The target is ribosomal RNA large subunit methyltransferase H from Delftia acidovorans.

Target sequence: MKLLIVAVGQHVPDWAQTAYDDYAKRFPPELKVELKAVKTEPRGSKTVETLYAAERKRIEAAIPRGTRIVVLDERGTNLTTKALAQRLQGWQLEGDDVALIIGGPDGLDPAFRQAAHERIRLSDLTLPHAMVRVLLIEQLYRAWSVNAGHPYHRE

Starting nanobody, numbered sequentially along the chain: EVQLVESGGGLVQPGGSLTLSCAASGFTFRLATMAWYRQAPGKKRELVAFITIGGYIGYMDSVKGRFTISRDNAKNSVYLQMNSLRAEDTAVYYCAAAKLGSKPASWGQGTLVTVSS

Here is the predicted structure of the unmutated complex.
């Protein structure tokens, strides 16, 4: 199966890119992880609705047809490592390709968020935007390692 | 050689119950995710329930609260307890074993469940 991470924000600090790449390279051939970073809409005097619409359009253009859409949203289902591992296995067994969506600094268009197939959150903590993709890739790898019995998983 | 042998299918009335069993051999059972699939006439095979090596369980929405999957690693067996059966549950049920991160690589022959008055 393919896991696509679609993240708003093409420029991240070197530490975030390094950390992301370190985990991305660890995934097995049967679980391919790809990142598509899309442009953040320039702020200025634009309304938040204008920002949402522009970023939504870029996100939608990055998602292959027929892909299951899972948004990271602060109001989404809080997943423990155990629950994320269960959900990952379910996606694989159902034969779904999955897009995991990380919104921009102002979040995701509410209509897009509501139309997504699933809404999840990985933490109740407030995190720097660049950290979210690093946390996501690490937690996906950890979930895989739980399911595989790989030593990376700590009890 | 991997073998998965389903049993326990049959004819049952609506509201009735059945227990399906799958005996596994030829692989390290405790290291496989086990799943039940079903295929109704003219329909695609669909996932019903799965249980991972860590004991994580998932169900399709239409069977939640009615079906229970379990495994016994000492007996190399996986079970599906089916309660409150409906006509829509009529299908051939297949046991499957999956490597982690993959679609099922190994399948049983199937066992027929018919729910009819």
């Amino acid at each position: 199966m393919k896991l696509l991470i679609v993240a708003v924000g093409q420029h991240v600090p070197d530490w975030a890119q390094t950390a992301y790449d370190d985990y991305a390279k660890r995934f097995p051939p049967e679980l391919k992880v790809e990142l598509k970073a899309v442009k953040t809409e320039p702020r200025g005097s634009k309304t938040v609705e204008t920002l949402y619409a522009a970023e939504r359009k870029r996100i939608e253009a990055a998602i292959p047809r027929g892909t299951r859409i899972v948004v990271l949203d602060e109001r989404g289902t809080n997943l423990t490592t155990k629950a994320l591992a269960q959900r990952l296995q379910g996606w694989q067994l159902e034969g779904d390709d999955v897009a995991l969506i990380i919104g921009g600094p102002d979040g995701l268009d509410p209509a897009f968020r509501q139309a997504a197939h699933e809404r999840i959150r990985l933490s109740d903590l407030t995190l720097p935007h660049a950290m979210v993709r690093v946390l996501l890739i690490e937690q996906l790898y950890r979930a895989w390692s739980v399911n595989a019995g790989h030593p990376y998983h700590r009890e | 050689e991997v073998q998965l042998v389903e049993s326990g299918g049959g004819l049952v009335q609506p509201g009735g119950s059945l227990t399906l069993s799958c005996a596994a051999s030829g692989f390290t059972f405790r290291l496989a995710t086990m799943a039940w699939y079903r295929q109704a006439p003219g329909k695609k095979r669909e996932l019903v329930a799965f249980i991972t090596i860590g004991g994580y369980i998932g169900y399709m929405d239409s069977v939640k609260g009615r079906f229970t999957i379990s495994r016994d690693n000492a007996k190399n067996s996986v079970y599906l307890q089916m309660n409150s059966l409906r006509a829509e549950d009529t299908a051939v049920y297949y046991c499957a074993a999956a490597k982690l991160g993959s679609k099922p690589a190994s399948w049983g022959q199937g066992t027929l469940v018919t729910v009819s008055s």

Every structure and outcome here comes from computation, and none has been measured.

Round 1. G58L, S102H and K103Q: a predicted worse binder. Leucine adds bulk to CDR2, while CDR3 gains a ring and loses a positive charge. Neither this variant nor the starting nanobody docks reliably, so contacts cannot explain the difference. The starting design remains the template, the best so far and the base for further edits.

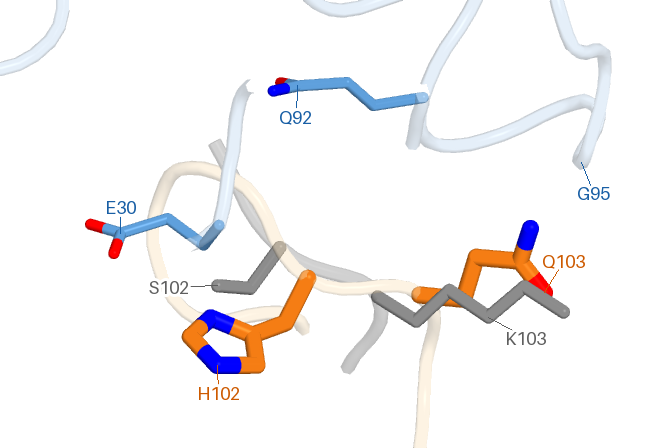
K103Q and S102H near target Glu30, Gln92 and Gly95, with old side chains gray, new ones orange and target residues blue. Dashes in these pictures mark polar contacts in a single prediction; some don't hold up in repeat predictions, and the text doesn't count them.

Round 2. Predicted effect on affinity, F50I, L100S and G101T: detrimental. The binder gives up an aromatic ring in CDR2 and gains hydroxyl groups in CDR3. Its placement is still uncertain, leaving the cause open. The template stays.

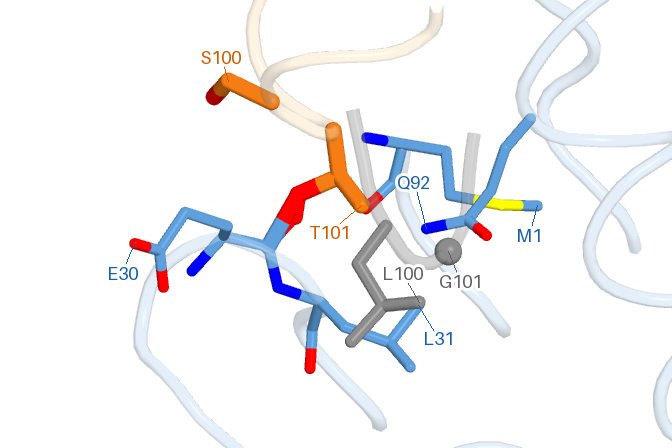
G101T and L100S near target Met1, Glu30, Leu31 and Gln92, with the old binder laid onto the new pose.

Round 3. For the F50L, I57L and G101R variant, the predicted strength of binding shrinks. CDR2 again loses its ring at position 50, and a long, charged side chain replaces a flexible CDR3 glycine. No dependable interface emerges to interpret, and the edits are dropped.

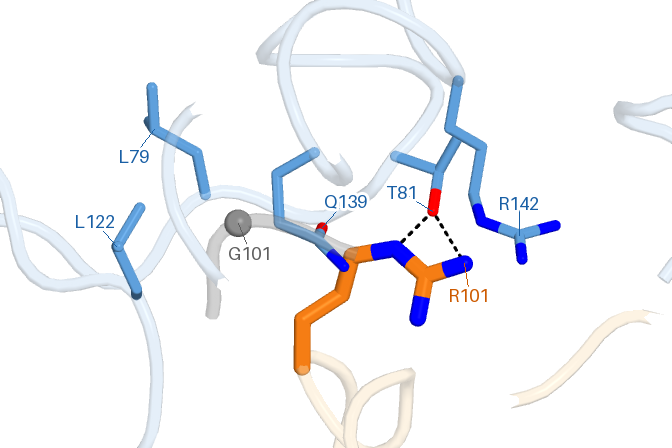
G101R near target Leu79, Thr81, Leu122, Gln139 and Arg142, with the old binder overlaid on the new pose.

Round 4. I53R, G58D and K103R: a better binder, as modelled. The nanobody now takes a definite position. Its Asp58, in CDR2, grazes target Arg87, and its Arg103, in CDR3, brushes target Gln92 and Gly95. Binder Arg53 finds no lasting partner. Attraction between Asp58 and Arg87 may help, but the contact is faint and no edit is tested alone. This variant becomes the template.

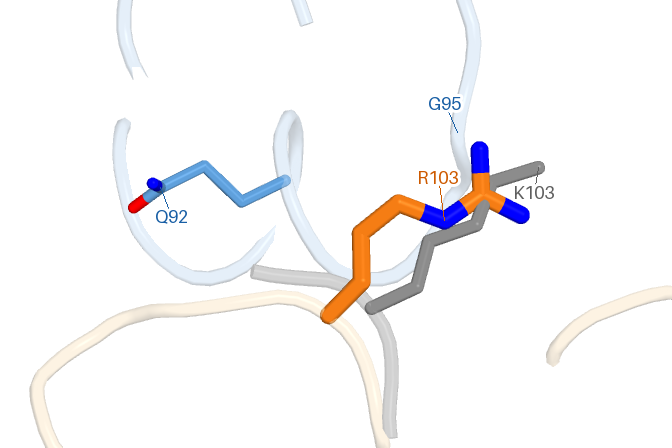
K103R beside target Gln92 and Gly95.

Round 5. Expected effect on affinity, R30S, R53I and A105D: beneficial. Restored in CDR2, Ile53 rests against target Asn147, a helix residue, where arginine made no steady contact. Binder positions 30 in CDR1 and 105 in CDR3 have no consistent partner before or after.

Elsewhere, binder Thr33 and the backbone of binder Ser102 gain hydrogen bonds to target Gln89, and binder Arg103 settles against target Gln92. The shorter, uncharged isoleucine may let the loops sit closer, although the other edits could contribute indirectly. All three enter the template.

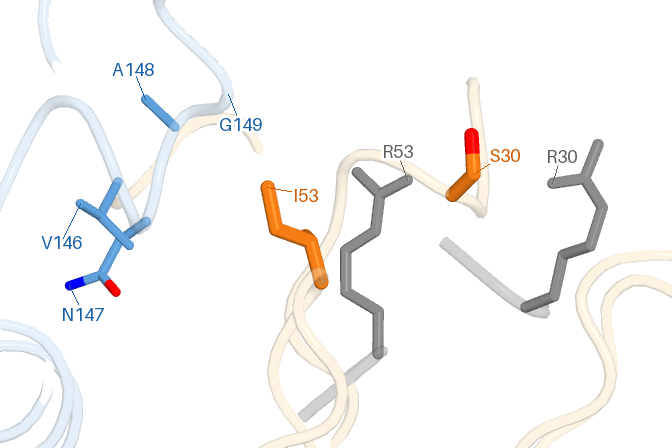
R53I and R30S with target Val146, Asn147, Ala148 and Gly149.

Round 6. For the Y56T, G101N and P104S variant, the computed strength of binding shrinks sharply. In the template, Tyr56 of CDR2 lies against target Gln86, while in CDR3 the Gly101 backbone hydrogen-bonds to target Gln92 and Pro104 meets target Leu93. The variant has no reliable placement. Replacing both glycine and proline may reshape CDR3, but that cannot be separated from the loss of the tyrosine ring. The template stays.

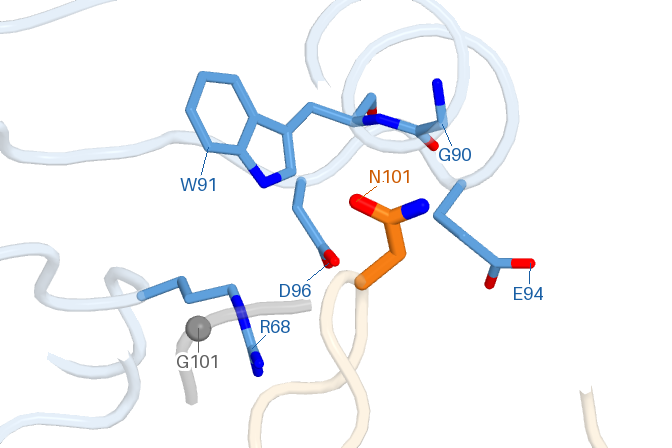
G101N near target Arg68, Gly90, Trp91, Glu94 and Asp96, with the old binder overlaid on the new pose.

Round 7. L100F, R103K and D105S: a much worse binder, by prediction. These CDR3 edits enlarge Leu100, which skims target Trp144 and Ala148, remove a negative charge with no target partner, and replace the arginine lying against target Gln92. Docking becomes uncertain. Lysine keeps the charge but lacks arginine's flat guanidinium group, which may suit a glutamine amide, though the other edits could equally be responsible. None is kept.

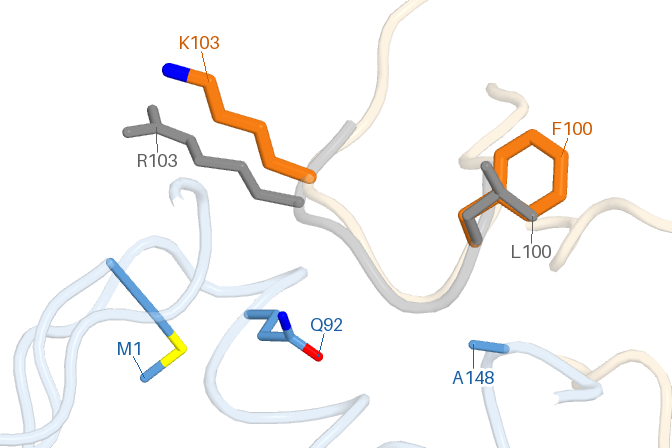
L100F and R103K with target Met1, Gln92 and Ala148.

Round 8. Predicted effect on affinity, F29V, S30R and D105A: strongly detrimental. None of these binder positions steadily touches the target in the template, so direct contacts do not explain why the defined pose disappears. Phe29 commonly anchors CDR1 in a nanobody's core, and a smaller valine might loosen that loop. The template is unchanged.

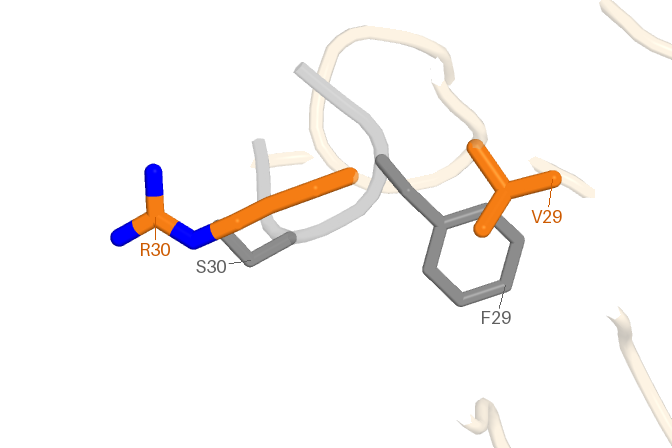
F29V and S30R, with no target residue close enough to draw.

Round 9. For the T33H, A35Y and R103N variant, modelled binding weakens greatly. In the template's CDR1, Thr33 both hydrogen-bonds to and presses against target Gln89, and Ala35 just reaches target Leu93. Rings at these positions may crowd the helix, while binder Asn103 may be too short to cover target Gln92. The variant gives no trustworthy complex in which to check either idea, and it is set aside.

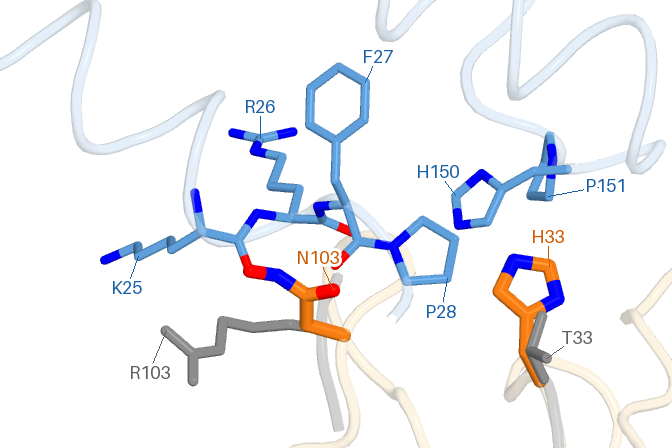
R103N and T33H near target Lys25 to Pro28, His150 and Pro151, with the old binder overlaid on the new pose.

Round 10. F50W: a far better binder in the prediction. Phe50, in CDR2, already lies over target Gln89, Gly90 and Leu93. Trp50 keeps those contacts and extends to target Gln86. Because Gly90 has no side chain, it probably leaves a shallow hollow on the helix that the broader indole fills more completely. The gain belongs to this single edit, which joins the template.

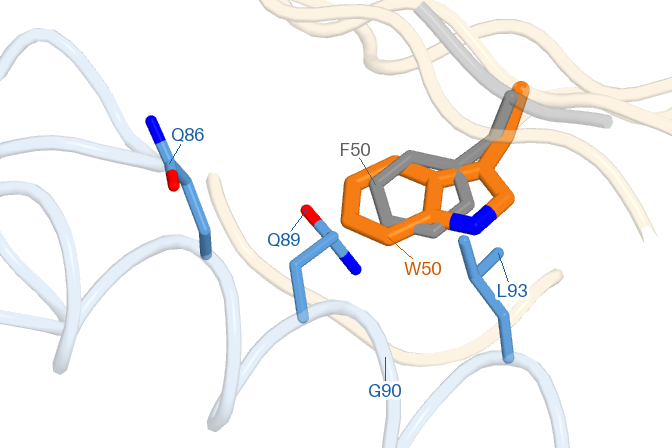
F50W against target Gln86, Gln89, Gly90 and Leu93.

Round 11. Computed effect on affinity, W50T, I53T and S102N: severely detrimental. The template's Trp50 covers the helix, its Ile53 lightly touches target Val146 through Gly149, and its Ser102 backbone bonds to target Gln89. After the edits, no clear binding mode remains. Threonine is much too small to stand in for the indole, a plausible cause that this round does not isolate. The template stays.

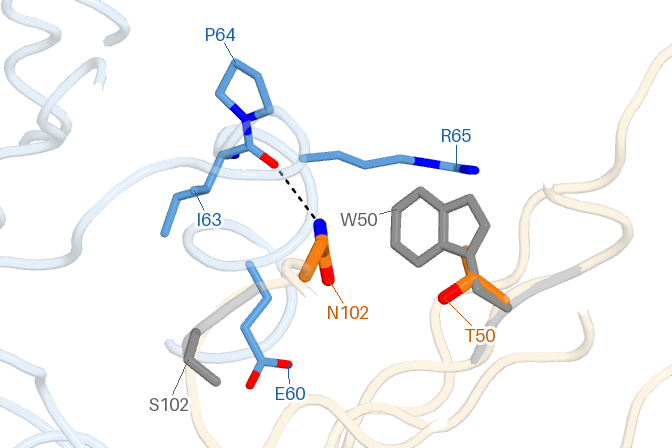
S102N and W50T near target Glu60, Ile63, Pro64 and Arg65, with the old binder overlaid on the new pose.

Round 12. For the T33H, I53W and S102N variant, the expected strength of binding falls steeply. Binder Thr33 and Ser102, both hydrogen-bonded to target Gln89, change together, and a bulky ring replaces the isoleucine near target Asn147. The nanobody no longer settles convincingly despite retaining Trp50, which suggests that the indole needs a good fit around it. The edits are discarded.

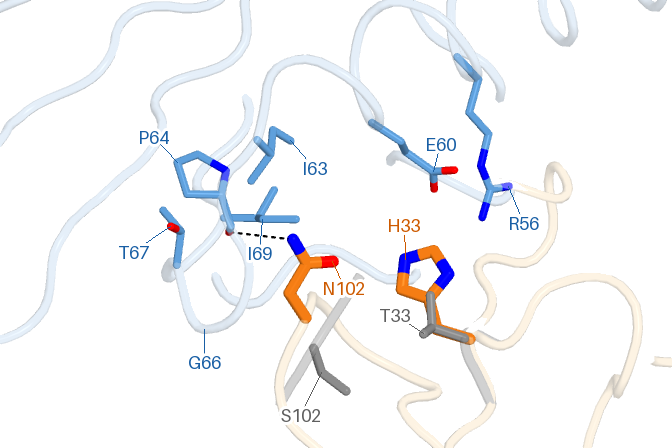
S102N and T33H near target Arg56, Glu60, Ile63 and Pro64, with the old binder overlaid on the new pose.

Round 13. Y56L, G101N and P104N: a much poorer predicted binder. As in round 6, contacts with target Gln86, Gln92 and Leu93 give way to an unresolved placement. Both rounds include G101N, so the bond to Gln92 may need glycine's backbone freedom, but both also remove the binder's tyrosine and proline. The template holds.

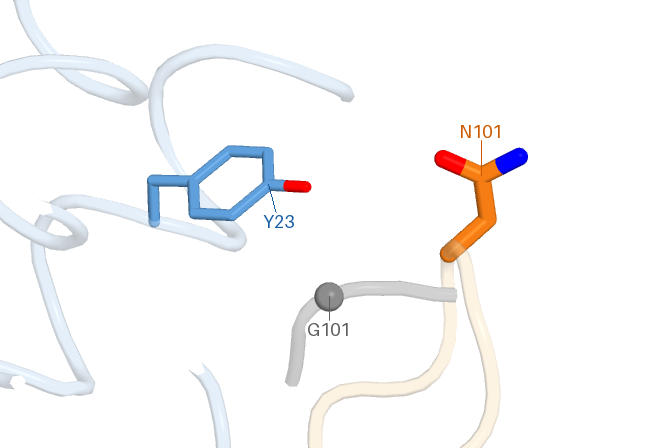
G101N near target Tyr23, with the old binder overlaid on the new pose.

Round 14. Modelled effect on affinity, Y56N: detrimental. The binder trades the packing of Tyr56 against target Gln86 for a hydrogen bond from Asn56 to target Lys82. Its Ile57 backbone also gains a bond to Gln86, and its Arg103 meets target Met1. These additions apparently do not repay the lost ring, perhaps because surface hydrogen bonds compete with water. Tyr56 stays in the template.

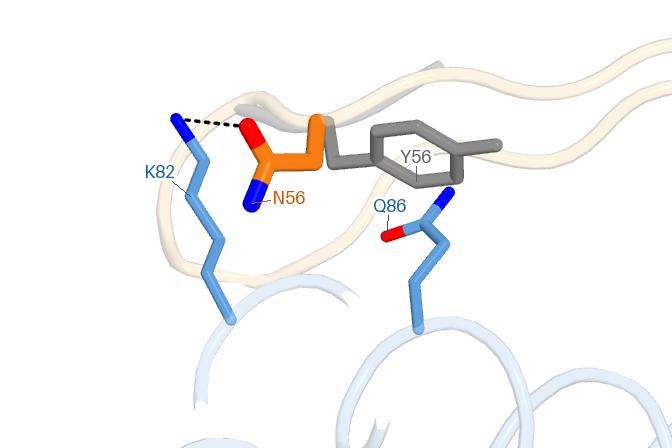
Y56N beside target Lys82 and Gln86.

Round 15. For the L100I, S102Q and P104Q variant, predicted binding drops heavily. In the template, these CDR3 residues respectively skim target Trp144 and Ala148, bond through the backbone to target Gln89, and rest on target Leu93. The variant cannot be placed with confidence. Longer side chains and the loss of proline's rigidity may distort the loop, with each edit's share unknown. None carries forward.

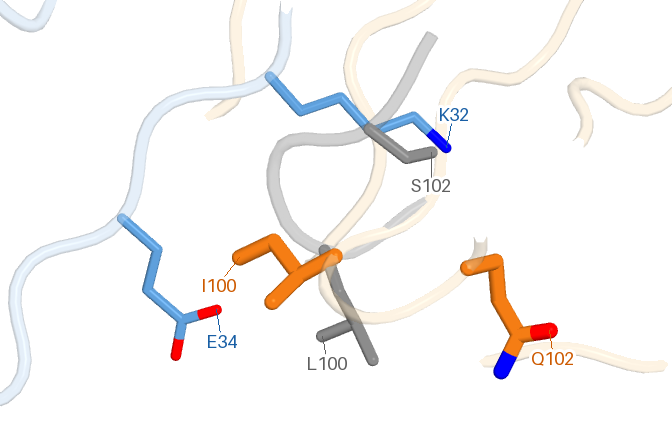
S102Q and L100I near target Lys32 and Glu34, with the old binder overlaid on the new pose.

Round 16. W50F, L100G and R103P: a far worse binder, as computed. Binder Phe50 keeps target Gly90 and Leu93 but loses Gln86 and Gln89. Binder Gly100 grazes target Asn147 and Ala148, where leucine grazed Trp144 and Ala148, and binder Pro103 contacts target Glu30 in place of Gln92.

Binder Lys44 gains a salt bridge to target Asp96, and the binder's Gly101 backbone hydrogen-bonds to target Trp144 and the Asn147 backbone. These new polar contacts seem not to offset the reduced cover of the helix around Gln89. That agrees with round 10, though the CDR3 edits may also contribute. The template stays.

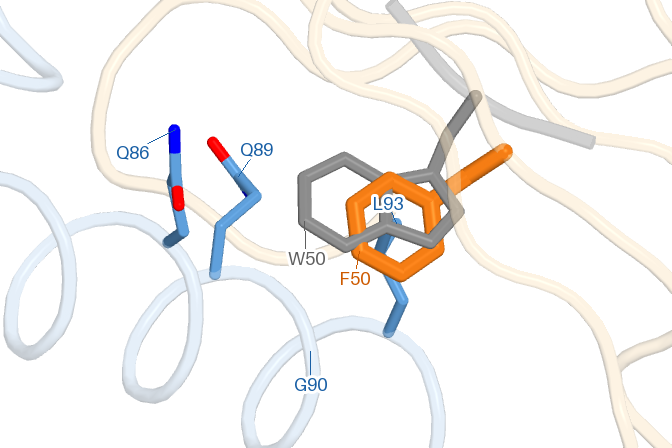
W50F against target Gln86, Gln89, Gly90 and Leu93.

The best design is the round 10 template, carrying R30S, F50W, G58D, K103R and A105D. It has a confidently modelled interface and is predicted to bind far better than the start.

Final sequence: EVQLVESGGGLVQPGGSLTLSCAASGFTFSLATMAWYRQAPGKKRELVAWITIGGYIDYMDSVKGRFTISRDNAKNSVYLQMNSLRAEDTAVYYCAAAKLGSRPDSWGQGTLVTVSS

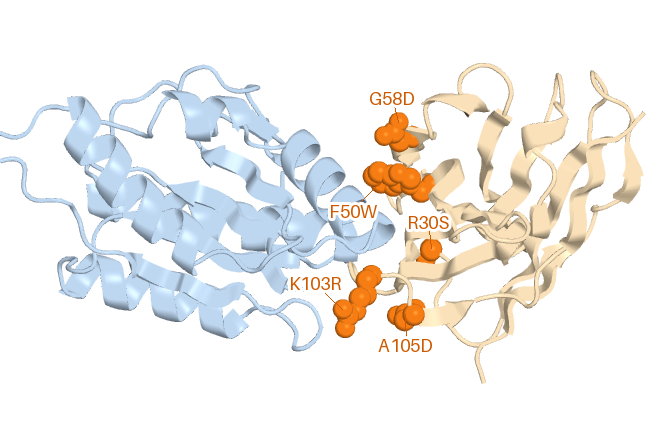
The whole final complex, with the target pale blue, the binder pale orange and side chains that differ from the start as orange spheres.

The predictions favor a binder that covers the target helix from Gln86 to Glu94. The clearest preferences, each shown by a single edit, are aromatic: tryptophan at binder position 50, spanning target Gln86, Gln89, Gly90 and Leu93, and tyrosine at position 56 against Gln86. The unedited framework takes part too, with Tyr37 hydrogen-bonding to the backbone of target Leu93 and Leu47 lying against target Leu93 and Glu94.

Less certainly, since the evidence comes from combined edits, the predictions favor a small, polar Thr33 for target Gln89 and a compact, hydrophobic Ile53 near target Asn147. They also favor a CDR3 in which Gly101 and Ser102 offer their backbones to target Gln92 and Gln89, while Arg103 and Pro104 cover target Gln92 and Leu93. They argue against shrinking the rings at binder positions 50 and 56, even in exchange for new hydrogen bonds, and against combinations that add bulk at 33 and 35, replace Phe29 or rework CDR3 positions 100 to 104.